The target is a DUF538 family protein from Mesangiospermae.

Target sequence: MAEKEGAIINKGHEEGLKMAVSLMEEFELPLGLLHLADVIEVGFVKNTGYIWVKQEKNFEHKFKMIGKLVSYDTEMSGYVEKRRIKNLKGVKGRELMLWLPAYEITVDHPLTGNVQIKSLAGITKTFPAEAFAAGQ

Starting minibinder sequence: DDEPLRAALKDGREYVKEFNAALRDPAASPELIQEYRDLGREYRRAFRRLLRRIARRLGIKLPPDQ

The two are predicted to dock like this:
Amino acid sequence: MAEKEGAIINKGHEEGLKMAVSLMEEFELPLGLLHLADVIEVGFVKNTGYIWVKQEKNFEHKFKMIGKLVSYDTEMSGYVEKRRIKNLKGVKGRELMLWLPAYEITVDHPLTGNVQIKSLAGITKTFPAEAFAAGQ
Amino acid sequence: DDEPLRAALKDGREYVKEFNAALRDPAASPELIQEYRDLGREYRRAFRRLLRRIARRLGIKLPPDQ
């Protein structure tokens, strides 16, 4: 796995979740974007920004403020940078009866701004960042 | 390299299937049908952008209003 070379890896739910939250805070991403049930491991490559998360089960979450259902696979990955996630894999958003794979997330401000989510096919949706606050 | 194109084609097939099912469903509201039409417009817009990027890479010129 060339993308994972040189990664810092935290195994187990507590250590993995702490690392994931710390990275979201460091890169100024809304904490509520990430919903994890039972974390197996989290890995991060500092030089490239590559992150992956393994969890035991698929997980679906409904963001109440915007009425949107999102699914999280057992493995997710992407490249993080300040207020942006690129080449996202393992996350899908529901539009009507369709599951659209999310590919890029851009944030203008994690608490008070907007979150733009672009699907792999190029459909773009914009939501208030409040919808993805922690606990949502 | 062609992942976005494959995703767009797959999304398009699923969209047509679900929109047709909604059109046949007597319980489907006009608002739901309009939501499908709006989503279809977004999909076509995204697909046109994708085709223009592919054509540009290949040196193929496309009409401005496709």

Every structure and every shift in binding described here is computed, and none has been checked by experiment.

Is the binder variant Ala7→Gln/Glu14→Asn/Ala46→Gly likely to gain or lose affinity relative to the starting design? It is likely to lose affinity, so the start stands. Binder Ala7, on helix 1, rests against target Leu120, and Ala46, on helix 2, against target Gly122 and Ile123, while Glu14 only grazes target Leu98. The variant cannot be placed reliably. Glutamine may crowd its spot, and glycine may loosen the helix.

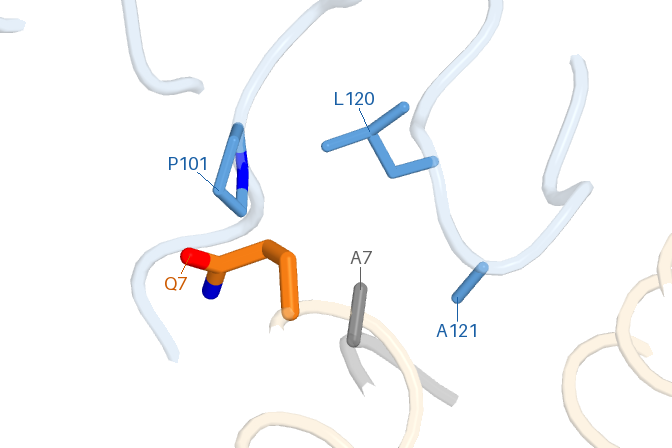
Ala7→Gln, with the old side chain in gray, the new one in orange, and target Pro101, Leu120 and Ala121 in blue. Dashes in these pictures mark polar contacts in a single prediction; only those that persist from model to model count as bonds in the text.

Is Pro4→Ala/Asp11→Lys expected to bind less well than the starting design? Yes, far less well, and both swaps are dropped. These helix 1 positions lie lightly against the target, Pro4 by its Leu120 and Ala121, and Asp11 by its Leu100, Pro101 and Ala121. No dependable complex emerges, and such faint contacts do not explain the loss.

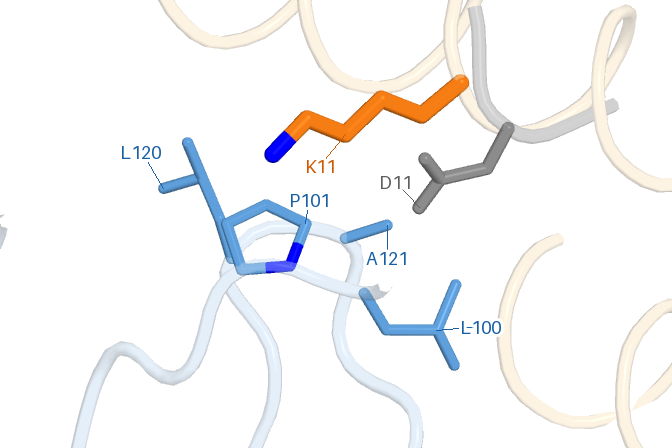
Asp11→Lys, overlaid on the earlier pose near target Leu100, Pro101 and Ala121.

Is Glu3→Leu/Leu50→Ile predicted to strengthen or weaken binding? It is predicted to strengthen it, and becomes the best design so far. Binder Glu3 skims target Lys89 and Leu120, whereas leucine skims only Leu120. On helix 2, Ile50 now just reaches target Ala121, and target Ile123 trades binder Ala46 for Glu42 and Tyr43. The helices may be settling differently, but neither swap can be credited alone.

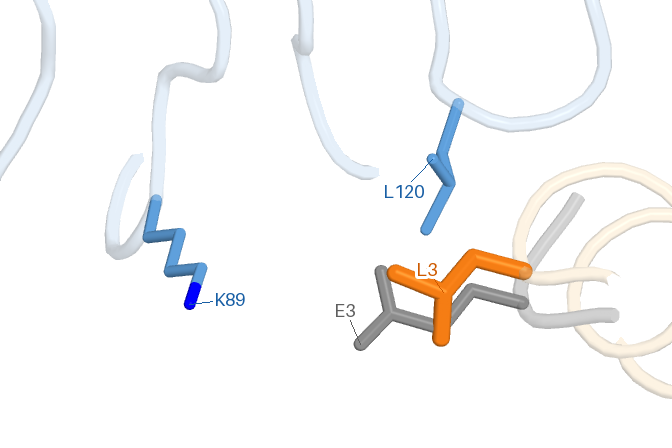
Glu3→Leu beside target Lys89 and Leu120.

Should we expect Ala8→Val/Asp11→Leu to gain or lose affinity? We should expect a large loss, so the pair is set aside. On helix 1, Ala8 and Asp11 both brush target Ala121, and Asp11 also brushes target Leu98, Leu100 and Pro101. The variant's placement is uncertain. Branched valine may fit poorly where alanine sits, though this round cannot separate the swaps.

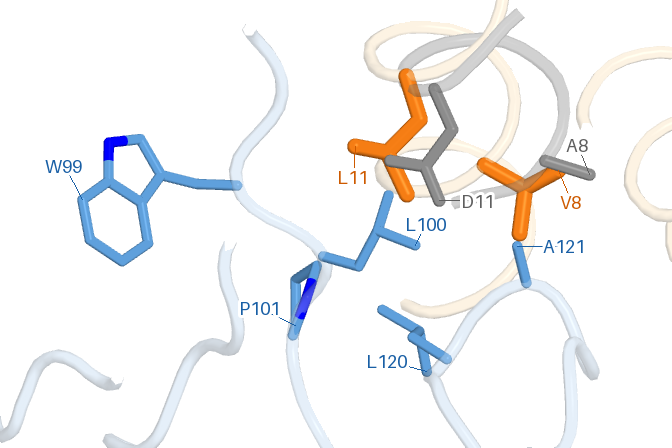
Asp11→Leu and Ala8→Val near target Leu100, Pro101 and Ala121.

Does Lys17→Arg/Tyr36→Trp/Leu39→Phe bind less well, as modelled, than the best design so far? No, it is predicted to bind better, and all three swaps carry forward. On helix 2, Tyr36 and Leu39 both lean on target Leu96. Trp36 now spans target Leu96, Met97 and Leu98, while Phe39 reaches target Leu98, Leu100 and Ile123. Binder Pro4 also settles on target Leu120, and Ile50 on target Ala121. Position 17 has no lasting contact either way, so the likeliest explanation is that broad rings cover more of this hydrophobic surface.

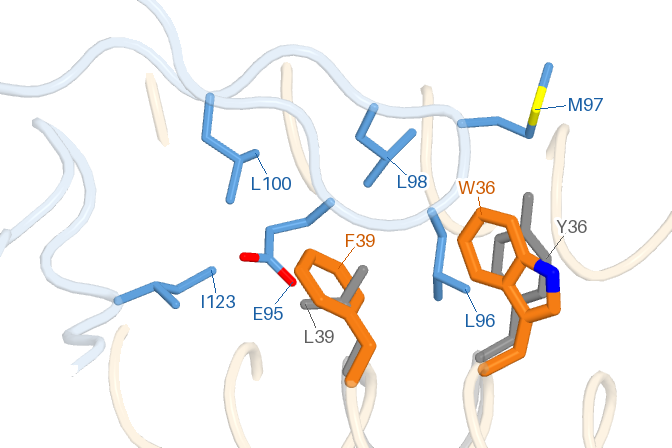
Leu39→Phe and Tyr36→Trp with target Leu96, Met97, Leu98, Leu100 and Ile123.

Does Pro4→Trp/Trp36→Val strengthen or weaken predicted binding? It weakens it greatly and is discarded. Binder Pro4 sits against target Leu120, and Trp36 covers target Leu96 through Leu98. With no trustworthy arrangement for the variant, we can only infer that valine is too short for that stretch, or tryptophan too bulky at position 4.

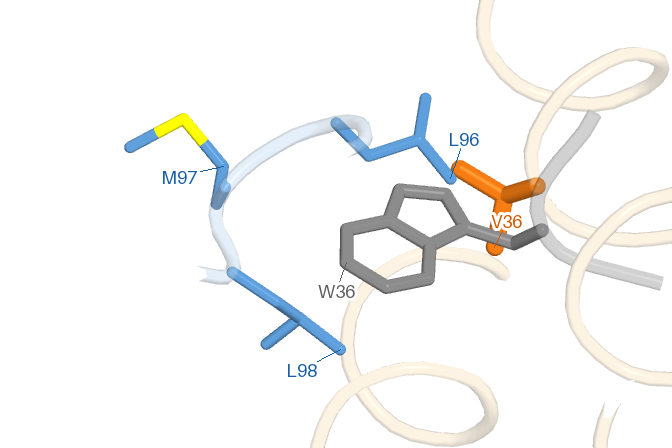
Trp36→Val, overlaid on the earlier pose with target Leu96, Met97 and Leu98.

Is affinity likely to rise or fall with Glu18→Val/Phe39→Leu/Glu42→Ser? It is likely to fall steeply, and nothing is kept. Binder Glu18 lies against target Met97 and Leu98, Phe39 against target Leu98, Leu100 and Ile123, and Glu42 forms a salt bridge with target Lys125. The new contacts are unresolved, but all three side chains shrink, and serine has no charge to offer the lysine.

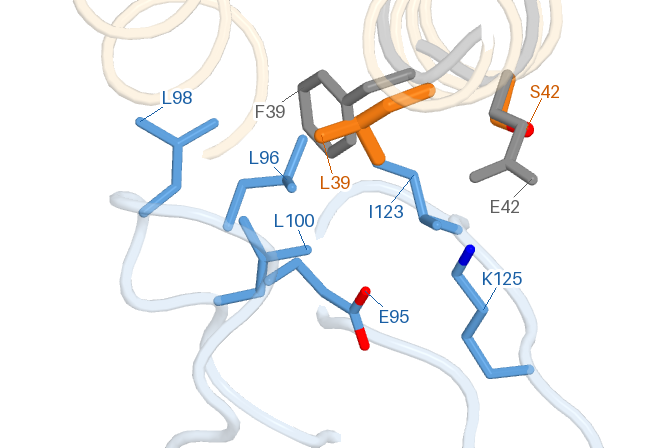
Phe39→Leu and Glu42→Ser with target Leu98, Leu100, Ile123 and Lys125.

Is Glu14→Gln/Tyr15→Gln/Glu42→Gln predicted to bind less well than the best design so far? Yes, much less well, so it is left behind. Binder Glu14 and Tyr15 only graze target Leu98, while Glu42 pairs with target Lys125. The variant finds no clear binding position. Glutamine keeps glutamate's shape without its charge, so the salt bridge is a suspect, as is the missing tyrosine ring.

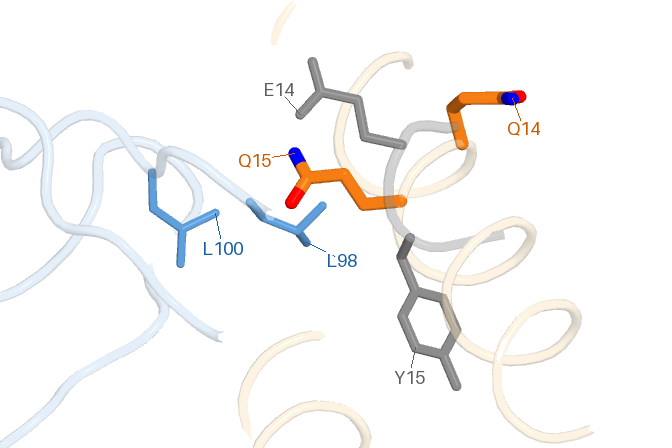
Tyr15→Gln and Glu14→Gln, overlaid on the earlier pose near target Leu98 and Leu100.

Is computed binding stronger or weaker with Phe39→Ile/Ala46→Asp? It is far weaker, and neither swap stays. Binder Phe39 bridges target Leu98, Leu100 and Ile123, and Ala46 sits close against target Gly122. No reliable structure results. Isoleucine probably lacks the ring's reach, and aspartate may press an unpaired charge against the target's backbone.

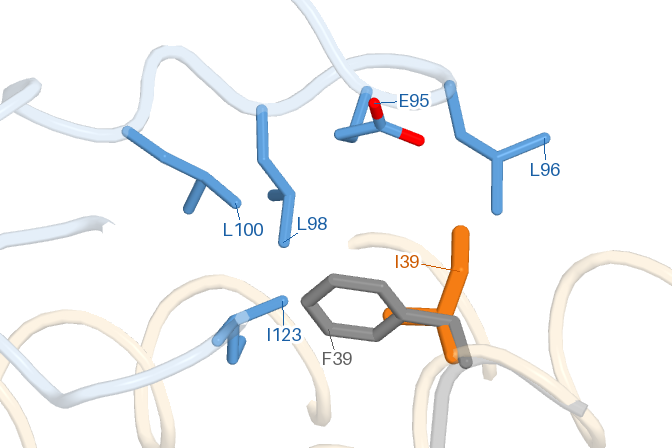
Phe39→Ile, overlaid on the earlier pose with target Leu98, Leu100 and Ile123.

Is Tyr15→Ser/Trp36→Phe likely to gain or lose affinity? It is likely to lose a great deal, and is dropped. Binder Tyr15 lightly meets target Leu98, at one end of the stretch that Trp36 covers. The variant cannot be positioned with confidence. Phenylalanine is aromatic but may be too small here, and serine removes another ring nearby.

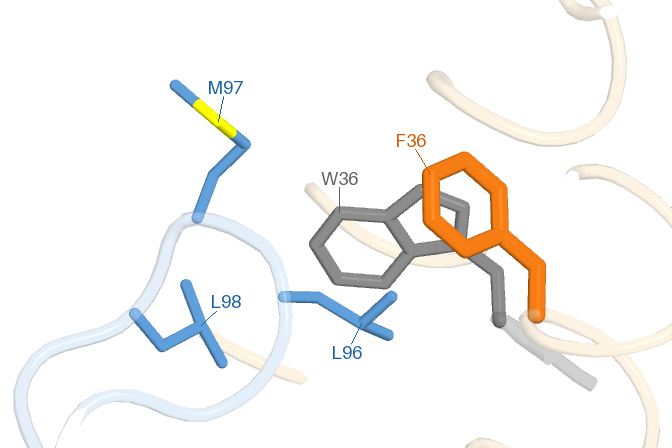
Trp36→Phe, overlaid on the earlier pose with target Leu96, Met97 and Leu98.

Should we expect Ala7→Leu/Ile50→Val to bind less well than the best design so far? Yes, far less well, so both swaps are rejected. Binder Ala7 and Ile50 meet a target loop at Leu120 and Ala121, respectively. How the variant would sit is unclear. Leucine may overfill a close fit, as glutamine may have done earlier, while valine may fall short of the loop.

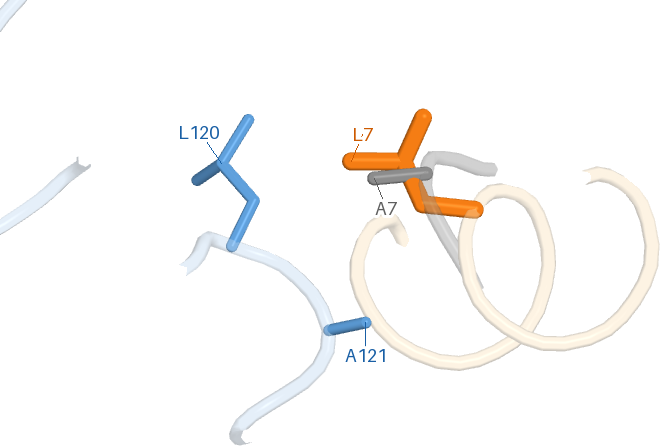
Ala7→Leu beside target Leu120 and Ala121.

Is Asp11→Leu/Leu23→Lys predicted to strengthen or weaken binding? It is predicted to strengthen it, and both swaps join the best design so far. Where binder Asp11 made only glancing contact, Leu11 nestles against target Leu98, Leu100 and Ala121. Binder Ala8 closes onto target Ala121, and Phe39 adds target Leu96. Position 23 has no steady contact before or after, so the gain plausibly comes from replacing a charge with a hydrocarbon among nonpolar neighbours. That casts suspicion on Val8 in the earlier round with Leu11, although the surrounding design has changed too.

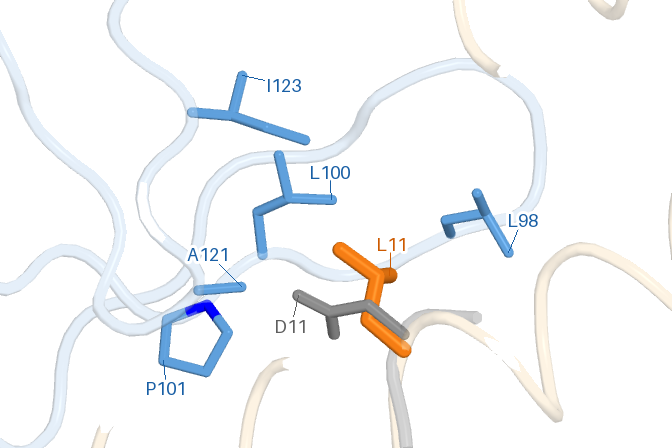
Asp11→Leu with target Leu98, Leu100 and Ala121.

Is affinity likely to rise or fall with Glu18→Lys/Phe39→Tyr/Ala46→Leu? It is likely to fall sharply, and the variant is discarded. Binder Glu18 meets target Met97 and Leu98; Phe39 meets target Glu95, Leu96, Leu98, Leu100 and Ile123; and Ala46 meets target Gly122 and Ile123. Without a convincing complex, the reversed charge, a buried hydroxyl and the extra bulk all remain possible causes.

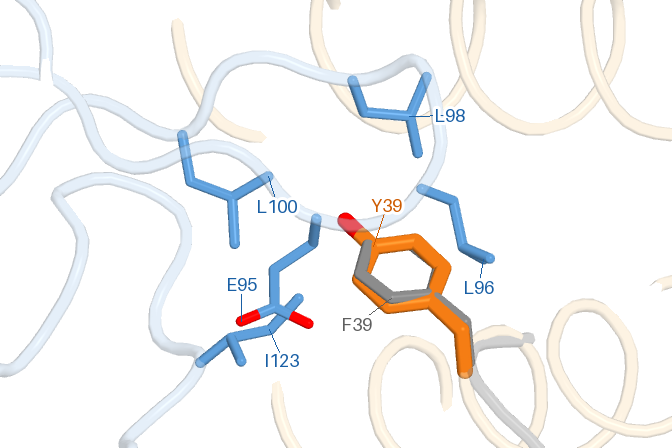
Phe39→Tyr, overlaid on the earlier pose with target Glu95, Leu96, Leu98, Leu100 and Ile123.

Is Leu11→Glu/Glu42→Asn modelled to bind less well than the best design so far? Yes, much less well, and it is not kept. Binder Leu11 fits against target Leu98, Leu100 and Ala121, but Glu11 merely skims the last two and target Pro101. Binder Asn42 still meets target Ile123 but loses the salt bridge to Lys125. Binder Ala8, Phe39 and Ala46 also slip from target Ala121, Ile123 and Gly122, respectively. Charge seems to have been added where the surface is oily and removed where it had a partner.

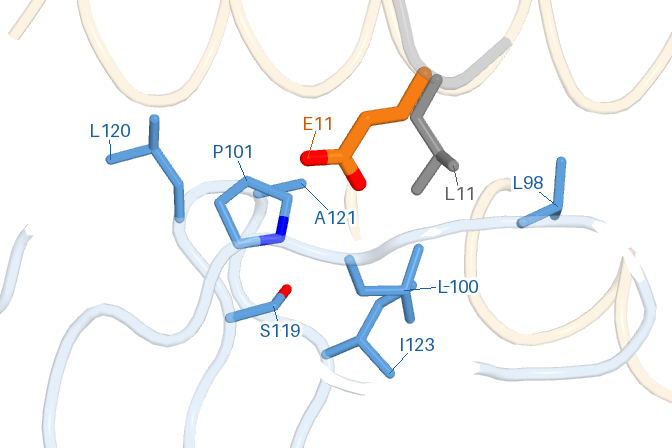
Leu11→Glu with target Leu98, Leu100, Pro101 and Ala121.

Does Ala8→Val/Trp36→Tyr strengthen or weaken predicted binding? It weakens it severely, so neither swap carries forward. Binder Ala8 tucks against target Ala121, and Trp36 spans target Leu96 through Leu98. The variant has no well-defined placement. Tyrosine reached only Leu96 in the starting design, and Val8 again accompanies a large loss, so both may contribute.

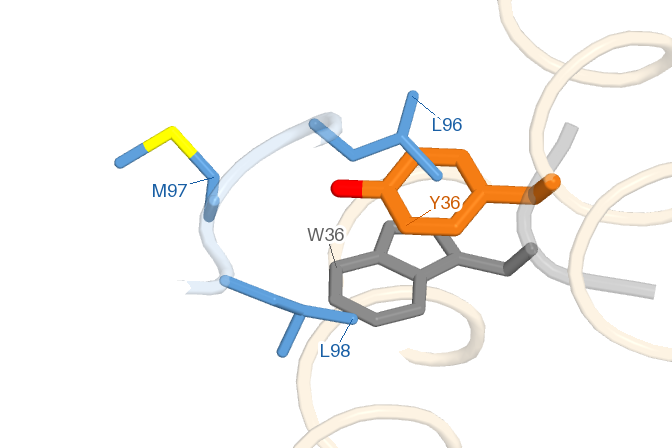
Trp36→Tyr with target Leu96, Met97 and Leu98.

Is Leu3→Glu/Tyr15→Trp likely to gain or lose affinity? It is likely to lose affinity, and is set aside. The restored binder Glu3 actually lies more firmly on target Leu120 than leucine does. Binder Tyr15, however, now rests on target Leu98, which tryptophan only brushes. The larger ring may fit less well, but this round also undoes part of an earlier gain.

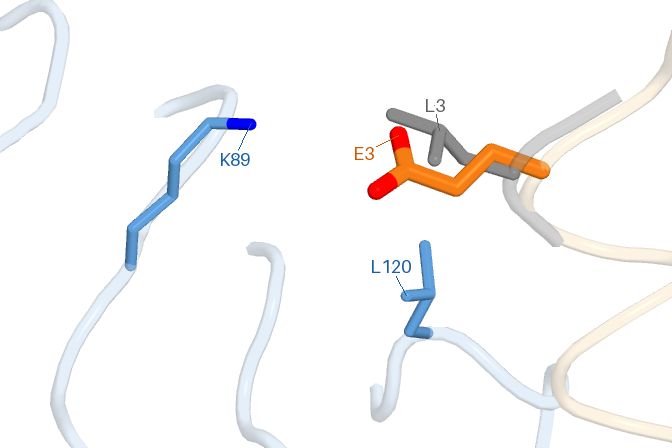
Leu3→Glu beside target Lys89 and Leu120.

Is Trp36→Tyr/Ala46→Leu expected to bind less well than the best design so far? Yes, far less well, and it is dropped. Binder Tyr36 keeps target Leu96 but gives up Met97 and Leu98. Binder Leu46 adds target Ala121 to Gly122 and Ile123, yet binder Ala8 loses Ala121, and binder Arg49 loses its hydrogen bond to the Gly122 backbone. Leucine may act as a wedge, gaining contact while pushing its neighbours away.

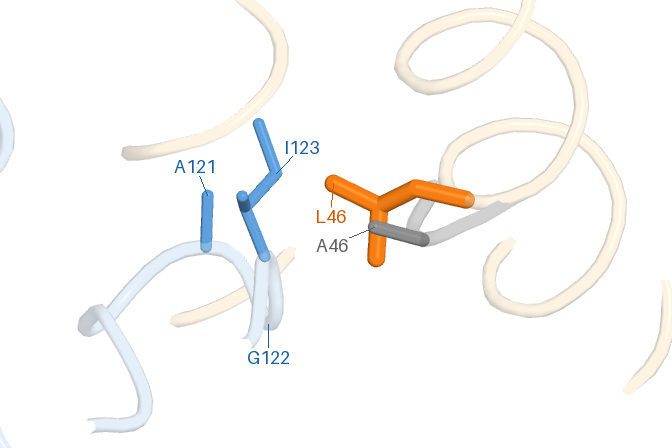
Ala46→Leu with target Ala121, Gly122 and Ile123.

The best design overall carries Glu3→Leu/Asp11→Leu/Lys17→Arg/Leu23→Lys/Tyr36→Trp/Leu39→Phe/Leu50→Ile. It is predicted to bind far better than the start, through a confidently modelled interface.

Final sequence: DDLPLRAALKLGREYVREFNAAKRDPAASPELIQEWRDFGREYRRAFRRILRRIARRLGIKLPPDQ

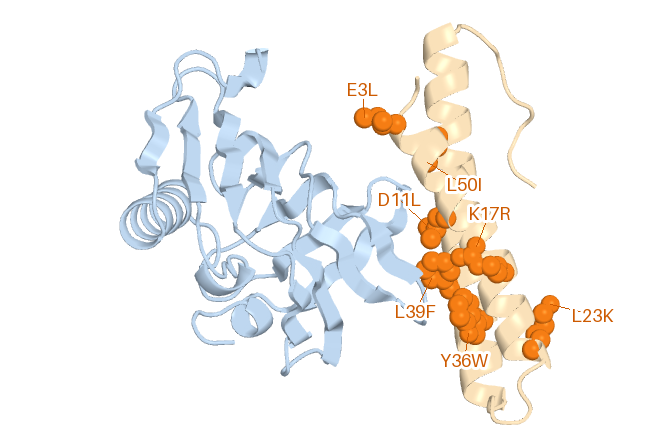
The final complex, with the target in pale blue, the binder in pale orange, and side chains that differ from the start as orange spheres.

The predictions favor a binder that covers the target's hydrophobic patch of Leu96, Met97, Leu98, Leu100 and Ile123 with tryptophan at 36, phenylalanine at 39 and leucine at 11, flanked by binder Tyr15, Glu18 and Glu35. Against target Leu120 through Gly122, they favor compact residues: proline at 4 and alanine at 7, 8 and 46. Two polar links complete the interface, from binder Glu42 to target Lys125 and from binder Arg49 to the backbone of target Gly122.

They disfavor a charge at binder position 11, a neutral residue at 42, smaller side chains at 36, departures from phenylalanine at 39, and added bulk at the close-fitting alanines. Because every round combines swaps, each of these preferences remains an inference.